# Exploring a minibinder's interface with a thioesterase

The target is a thioesterase from Actinomycetota.

Target sequence: MSETLWDVERLTEATRQSVPMAAQTRVEVVEAERGRVVLRMPLEGNGNHIGTMYAGALFALCEFPGGTLFSTTFDASRYYPIVKGVDISFRKFAGTDITVEASMSEEEAARIAAAADEHGKADYDLVMELKDTGGNVVAISTNRYQMRSHGI

Starting minibinder sequence: MLTEEEVKEVFEEAKKRVEKIIKELSDDEGGYLPDFLAFNILYALLQKKGDVPFERFMEALKELKEEAREAWRRRR

Co-folded model of the target and the binder:
């Protein structure tokens, strides 16, 4: 299979258009490559009553990378993900734009795909740190997924 | 760039996958089907066959999302 050319503008627009609420966040995919994506949520427009980032926007930011990383990492013509759960802990007030990086090694991706081929499905987790512009971790999420084979 | 006929072929393959996924979902197992699913499938199939202009891609994506909603309604 040829290497995929990732267009951050296409990924950004697809994310923003996924549901009406996502458009309102003005989230941006800022980096995308095989096994790694970085998204940014602007503070402007997503502020809470004291002007830090609204918890619901932080939740959205930690939820968006699952689909984005899937596009860069797995063959969606053969597999699709189901979200089983999301756990987010708020560690510091989010006083700037916030970024999240989601990544998966080629070894782990291969293990998950092999398990889905053998059993029809495979569970995996993403642990993500949401960071302010100073590099401080403001939230941590553990997202639980199940990858399933299309069977086609 | 793909011809319109080729785009329609890709779309039908994407639609088939979306319909199969939705038909096979289990109410008892739970979970959340990601909103990005239509994008994942359409983009992966295009990578295997060729590309389309951005505007045409977004139009096809919108249509595929409508097909997903229709497939869900037919599940009953």

Every structure and every effect on binding described here is computed rather than measured.

## The second helix and its neighbors

What happens when the starting binder receives p.Phe39Met/p.Gln47Glu/p.Met58Phe? It is predicted to bind better and becomes the best design so far. In the binder's second helix, Met39 keeps the phenylalanine's contact with target Ala14 but lets go of Leu11. Glu47, replacing a glutamine that only grazes the target, rests on target Leu5 and forms a salt bridge with Arg34. In the third helix, Met58 meets only target Glu13, whereas Phe58 also covers Arg10, Ala14 and Gln17. The broad ring and the new charge pair could both help, but this step cannot separate their effects.

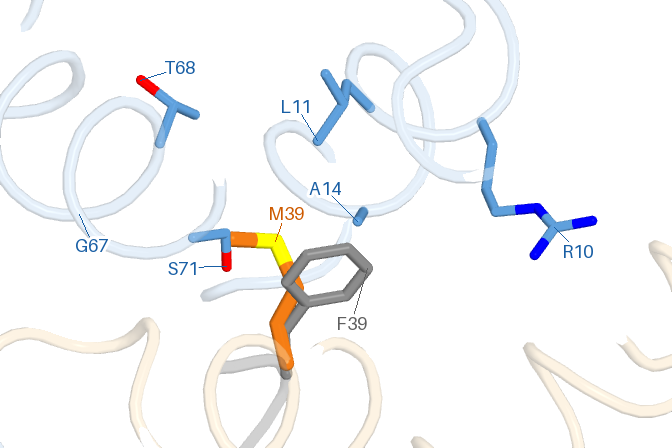
The p.Phe39Met site, with the old side chain gray, the new one orange and target residues, including Leu11 and Ala14, blue. The close-ups each come from a single predicted structure, whose polar contacts are dashed; the discussion ignores those that don't recur across predictions.

How does the second helix respond to the negative charge of p.Asn40Glu? The predicted effect is strongly negative, and the replacement is dropped. Binder Asn40 hydrogen-bonds to target Ser71 and the backbone of Gly67 while lying against Phe70. Glu40 keeps only the Phe70 contact. Glutamate is longer than asparagine and, when charged, has no side-chain hydrogen to donate, so it probably cannot reproduce this arrangement.

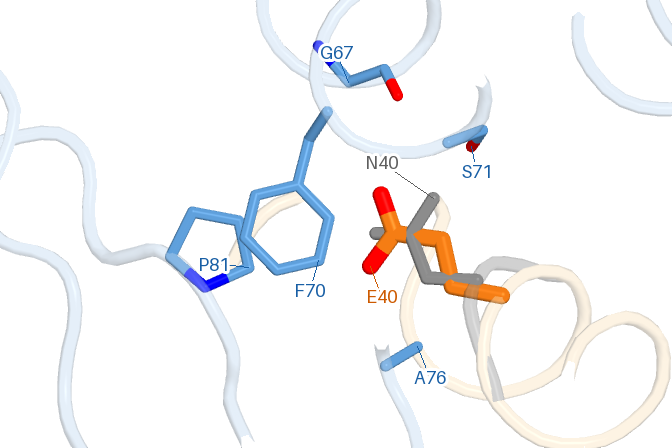
The p.Asn40Glu replacement beside target Gly67, Phe70 and Ser71.

What about a neutral amide there, paired with a third-helix change, in p.Asn40Gln/p.Lys65Asn? This variant is predicted to bind far worse and is discarded. It cannot be placed reliably on the target, so its contacts are unknown. Glutamine's extra carbon may misalign the hydrogen bonds of binder Asn40, while Asn65 may be too short to reach the backbone of target Gln17 as Lys65 does.

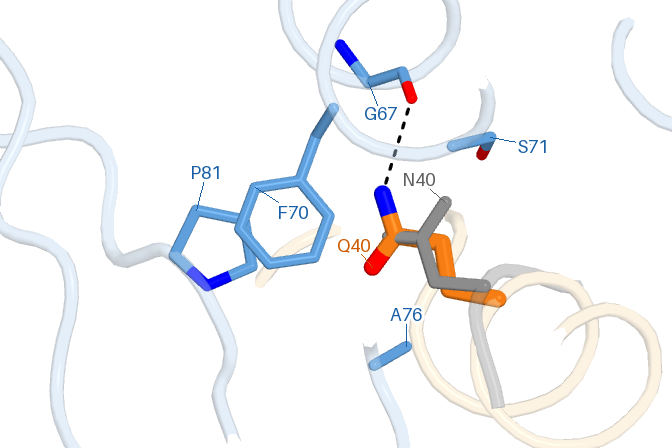
The p.Asn40Gln replacement with target Gly67, Phe70 and Ser71.

## The long loop after the first helix

Does p.Leu25Ile/p.Arg73Glu make a difference? Predicted binding is about the same, so the best design so far stands. In the binder's long loop, Ile25 settles against target Tyr80, which Leu25 only brushes, but binder Leu33 loses its own contact with that ring. Such trades may cancel out. Binder position 73, in the third helix, has no lasting contact with the target with either charge.

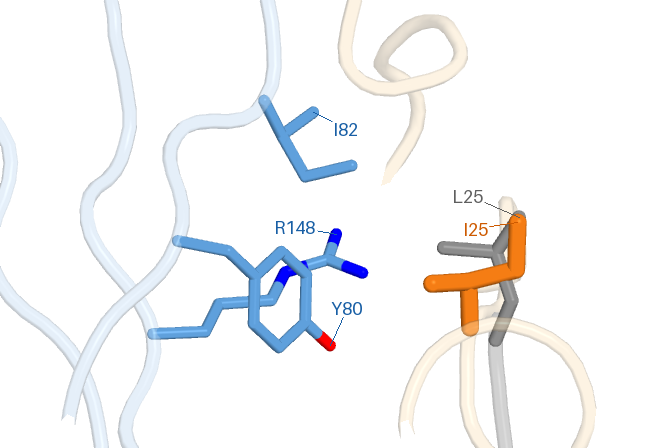
The p.Leu25Ile replacement near target Tyr80, Ile82 and Arg148.

Further along the loop, what does p.Gly30Glu/p.Tyr32Phe do? It is predicted to destabilize the complex greatly and is not kept. Beforehand, binder Gly30 hardly meets the target, while Tyr32 lies against target Val83 and shares a backbone hydrogen bond with it. The variant has no dependable modelled position. Phenylalanine could in principle make the same backbone bond, which casts suspicion on losing glycine's flexibility, although the missing tyrosine hydroxyl could also matter.

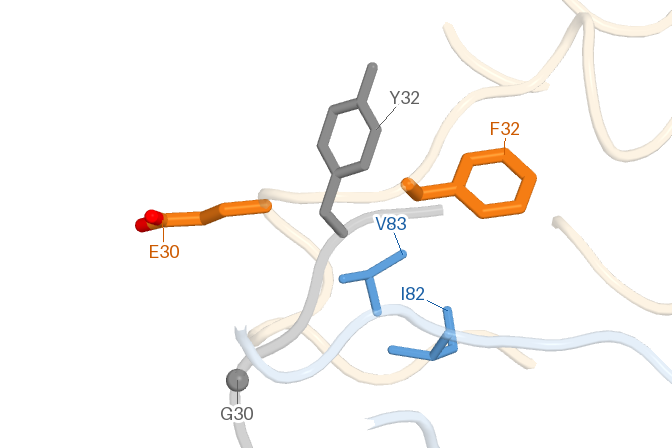
The p.Gly30Glu/p.Tyr32Phe variant laid onto the earlier design's pose, with target Ile82 and Val83.

What if a loop residue turns nonpolar and a second-helix residue turns polar, as in p.Glu29Leu/p.Leu46Gln? The predicted effect is strongly negative, and both are set aside. Binder Glu29 bonds through its backbone to target Lys84, pairs with Lys121 and hydrogen-bonds to Gln146, while binder Leu46 rests on target Leu5. No trustworthy arrangement emerges for the variant, but leucine's side chain cannot make those polar bonds, and glutamine is presumably a poorer partner for target Leu5.

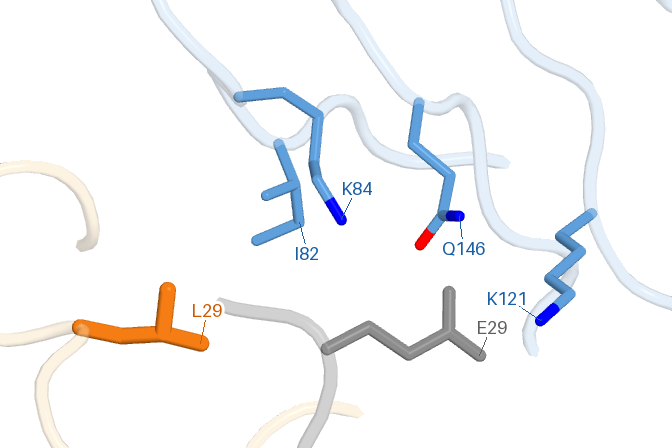
The p.Glu29Leu replacement laid onto the earlier design's pose, near target Lys84, Lys121 and Gln146.

## The helical bundle

What comes of p.Phe11Ile in the first helix? The binder is predicted to bind better, and Ile11 joins the best design so far. Neither side chain makes steady contact with the target, so the contacts do not explain the gain. An effect on the binder's own packing is one possibility.

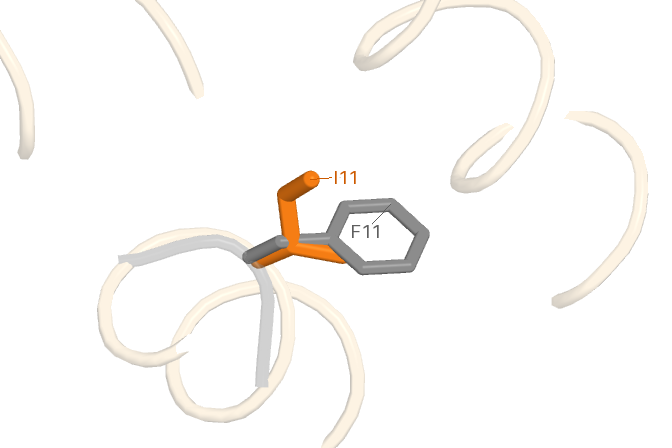
The p.Phe11Ile site, with no target residue close enough to be drawn.

With Ile11 in the binder, how does p.Asn40Glu fare? It is again predicted to bind far worse, so asparagine stays. This time binder Glu40 holds a hydrogen bond to target Ser71 as well as touching Phe70, yet the bond to the Gly67 backbone is still absent. That shared loss suggests that reaching Ser71 is not enough, though the cost of burying a charge may also contribute.

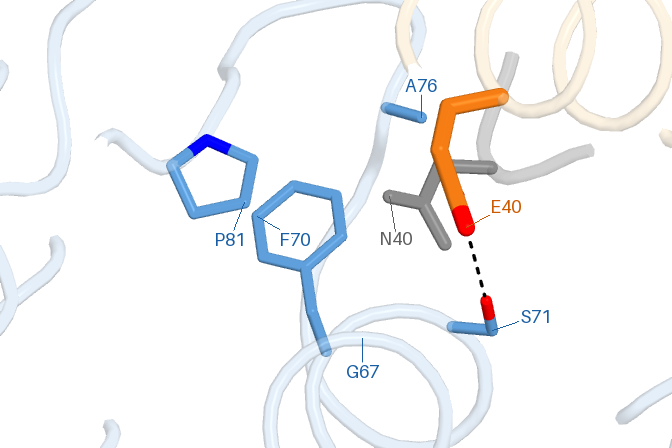
The p.Asn40Glu replacement among target Gly67, Phe70, Ser71 and Pro81.

And how does the combination p.Tyr32Phe/p.Asn40Glu/p.Lys65Asn behave? It is predicted to destabilize the complex severely and is rejected. Binder Phe32 lacks the tyrosine's backbone bond to target Val83. Binder Glu40 touches target Phe70 and Pro81 without the asparagine's hydrogen bonds, and binder Asn65 loses the lysine's bond to target Gln17. Since Glu40 is very damaging alone, the cost of the other two replacements remains uncertain.

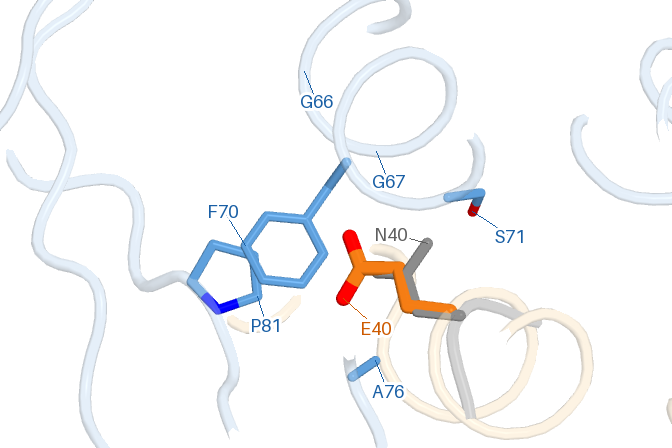
The p.Asn40Glu site with target Gly66, Gly67, Phe70, Ser71 and Pro81.

What follows from p.Arg17Ile/p.Phe54Asn, in the first and third helices? The predicted effect is positive, and both are carried forward. Binder Arg17 hydrogen-bonds to the backbone of target Ser77 and leans on Ser77, His150 and Ile152, whereas Ile17 simply rests on Ser77. Binder Asn54 exchanges the ring's contacts with target Glu9, Arg10 and Glu13 for a hydrogen bond to Arg10, and binder Lys20 gains one to the backbone of target His150. A small polar residue may suit the charged patch around Arg10, but neither replacement is tested alone.

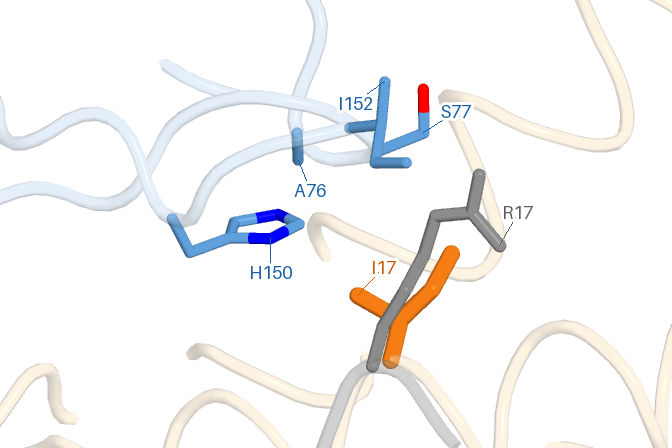
The p.Arg17Ile replacement near target Ser77, His150 and Ile152.

## The loops and nearby polar contacts

Does side-chain length matter when charge is preserved, as in p.Glu24Asp/p.Glu29Asp/p.Asp51Glu? Here the variant is predicted to bind far worse and is dropped. Binder position 24, in the first helix, only skims target His150 either way. Binder Asp29 pairs with target Arg148, giving up the links to Lys84 and Lys121. In the binder's short loop, Glu51 loses the aspartate's salt bridge to target Arg10. These charge pairs seem to depend on reach as well as sign.

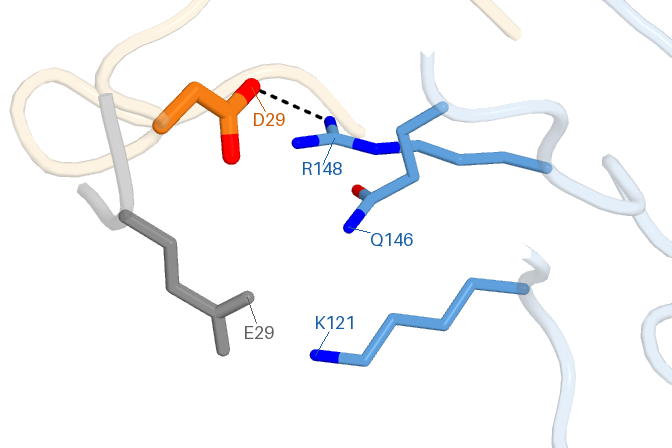
The p.Glu29Asp replacement with target Lys121, Gln146 and Arg148.

What is the result of p.Glu24Gln/p.Asp51Glu/p.Phe58Met? The predicted effect is strongly negative, leaving the best design so far unchanged. The binder shifts on the target, and its Gln24 gains hydrogen bonds to target Tyr80 and the His150 backbone. However, binder Glu51 and Met58 both disengage, giving up the salt bridge to target Arg10 and the ring's broad coverage of that helix. These losses plausibly outweigh the new bonds, though the individual effects are unresolved.

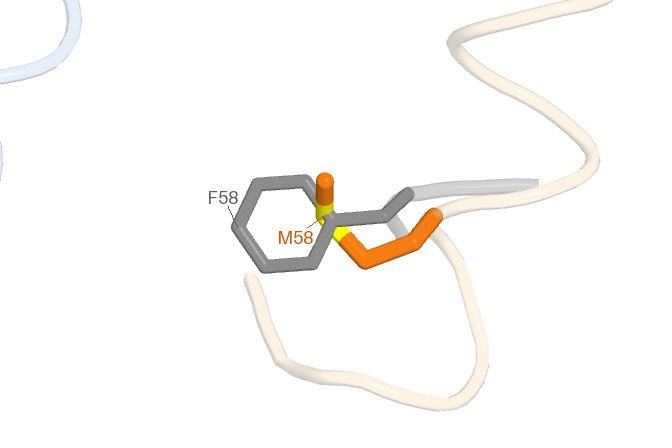
The p.Phe58Met site, with the old binder laid onto the new pose and no target residue close enough to be drawn.

What does adding a hydroxyl to the second helix through p.Ala44Ser do? The predicted effect is roughly neutral, and alanine is retained. Binder Ala44 sits against target Ala76. Serine keeps that contact, touches target Asp75 and hydrogen-bonds to the backbones of Phe74 and Ala76. Polar groups must shed water to bond with each other, which may offset the gain, as may the lost bond between binder Lys20 and target His150.

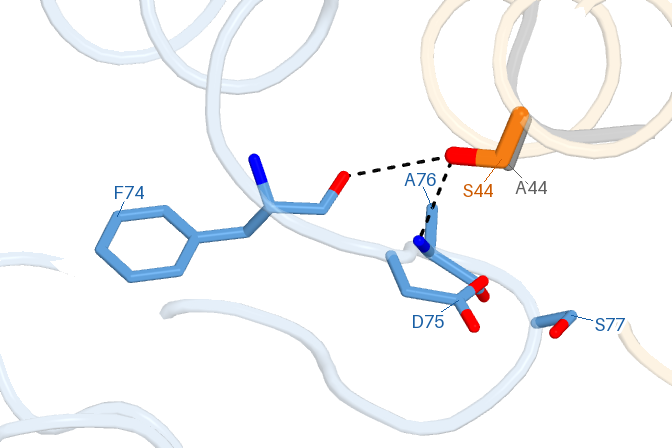
The p.Ala44Ser replacement beside target Phe74, Asp75 and Ala76.

How does the long loop take to p.Ser26Glu? The variant is predicted to bind about as well and is not adopted. Binder Ser26 bonds through its backbone to target Arg148. Although glutamate looks like a natural partner for arginine, Glu26 makes only glancing contact, and binder Glu29 loses its backbone bond to target Lys84. The contacts do not show why these losses cost so little.

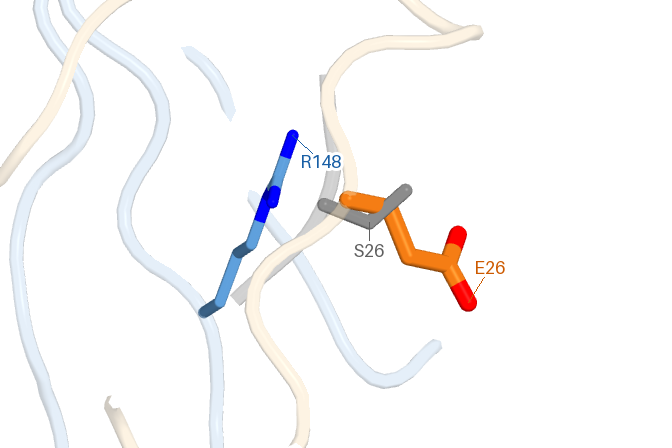
The p.Ser26Glu replacement and target Arg148.

## Side chains facing the target's helices and adjoining loop

What happens when p.Phe36Leu exchanges a ring for a branched chain just before the second helix? The binder is predicted to bind worse, so phenylalanine stays. Binder Phe36 spans target Thr15, Ser18, Val19, Phe64 and Gly67, while Leu36 reaches only Gly67. Being hydrophobic is apparently insufficient here without the size and shape to fill the site.

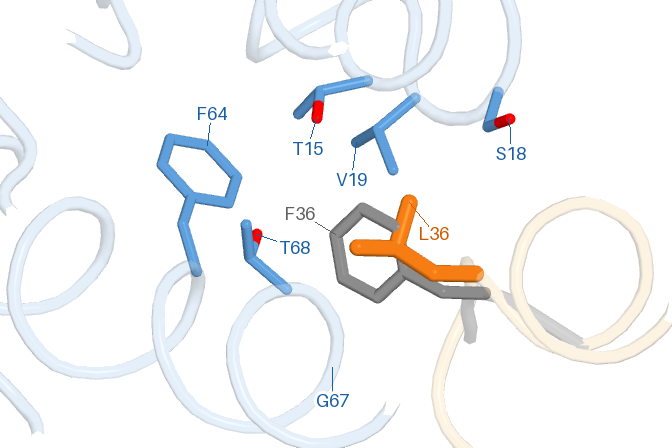
The p.Phe36Leu replacement among target Thr15, Ser18, Val19, Phe64 and Gly67.

In the third helix, what is the effect of p.Phe57Met? It is predicted to destabilize the complex greatly and is discarded. Binder Phe57 lies against target Arg10 and Ala14, but Met57 retains only Arg10. The local loss looks modest for so large an effect. Distant contacts also rearrange, so the rigid ring may help to position the whole binder.

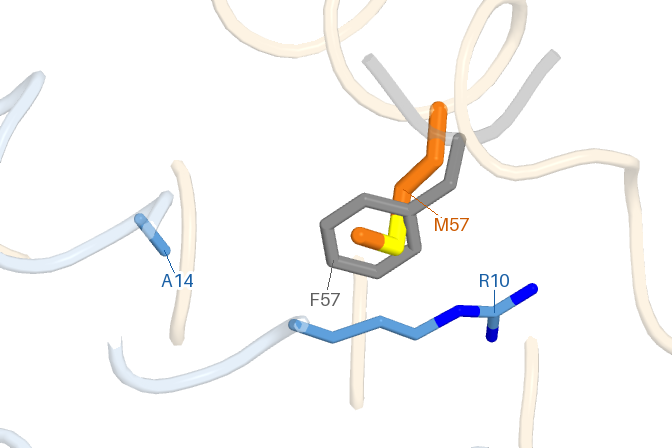
The p.Phe57Met replacement with target Arg10 and Ala14.

What if p.Lys48Met removes a charge from the second helix? The variant is predicted to bind far worse, and lysine is kept. Binder Lys48 forms a salt bridge with target Asp75 and a hydrogen bond with Ser77, whereas Met48 finds no stable partner. The binder moves, and its long loop loses backbone bonds to target Lys84 and Arg148. The lysine's charged tip therefore seems to act as an anchor.

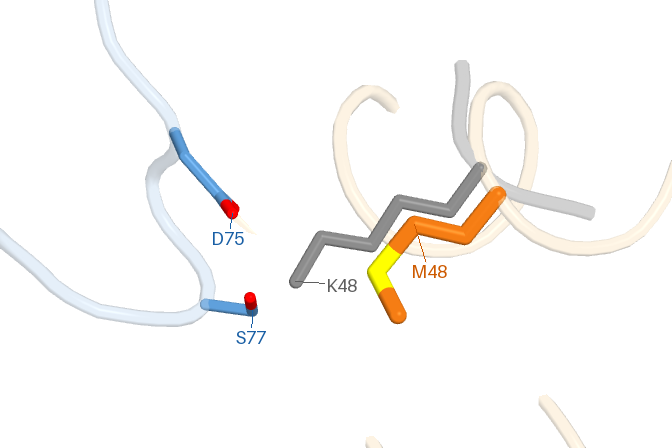
The p.Lys48Met replacement near target Asp75 and Ser77.

## The whole interface

The best design overall carries p.Phe11Ile/p.Arg17Ile/p.Phe39Met/p.Gln47Glu/p.Phe54Asn/p.Met58Phe. It is predicted to bind far better than the starting design, and its interface is modelled with confidence.

Final sequence: MLTEEEVKEVIEEAKKIVEKIIKELSDDEGGYLPDFLAMNILYALLEKKGDVPNERFFEALKELKEEAREAWRRRR

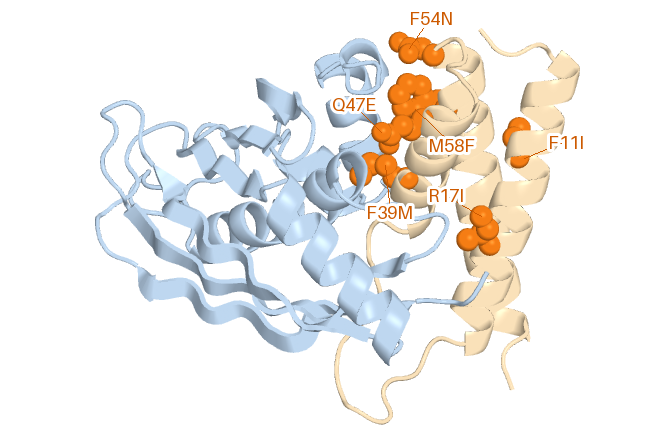
The whole final complex, with the target pale blue, the binder pale orange and side chains that differ from the start as orange spheres.

For this target, the predictions favor aromatic packing combined with precisely placed polar groups. The clearest evidence, from single replacements, supports phenylalanines at binder positions 36 and 57, a short neutral amide at 40 facing target Gly67 and Ser71, and a lysine at 48 facing target Asp75 and Ser77. Isoleucine is also favored at binder position 11, away from the interface.

Combined replacements give more tentative support to binder Phe58 along the target helix bearing Ala14, and to binder Glu29, Glu47 and Asp51 opposite target Lys121, Arg34 and Arg10, respectively. Binder Ile17, Met39 and Asn54 belong to favorable combinations, while Gly30, Tyr32 and Lys65 seem safest left alone. The replacements tried at binder positions 25, 26, 44 and 73 change little.

The predictions argue against lengthening or charging binder Asn40, giving up the rings at 36 and 57, or neutralizing Lys48. They also caution against treating aspartate and glutamate as interchangeable, or assuming that an extra hydrogen bond brings a gain.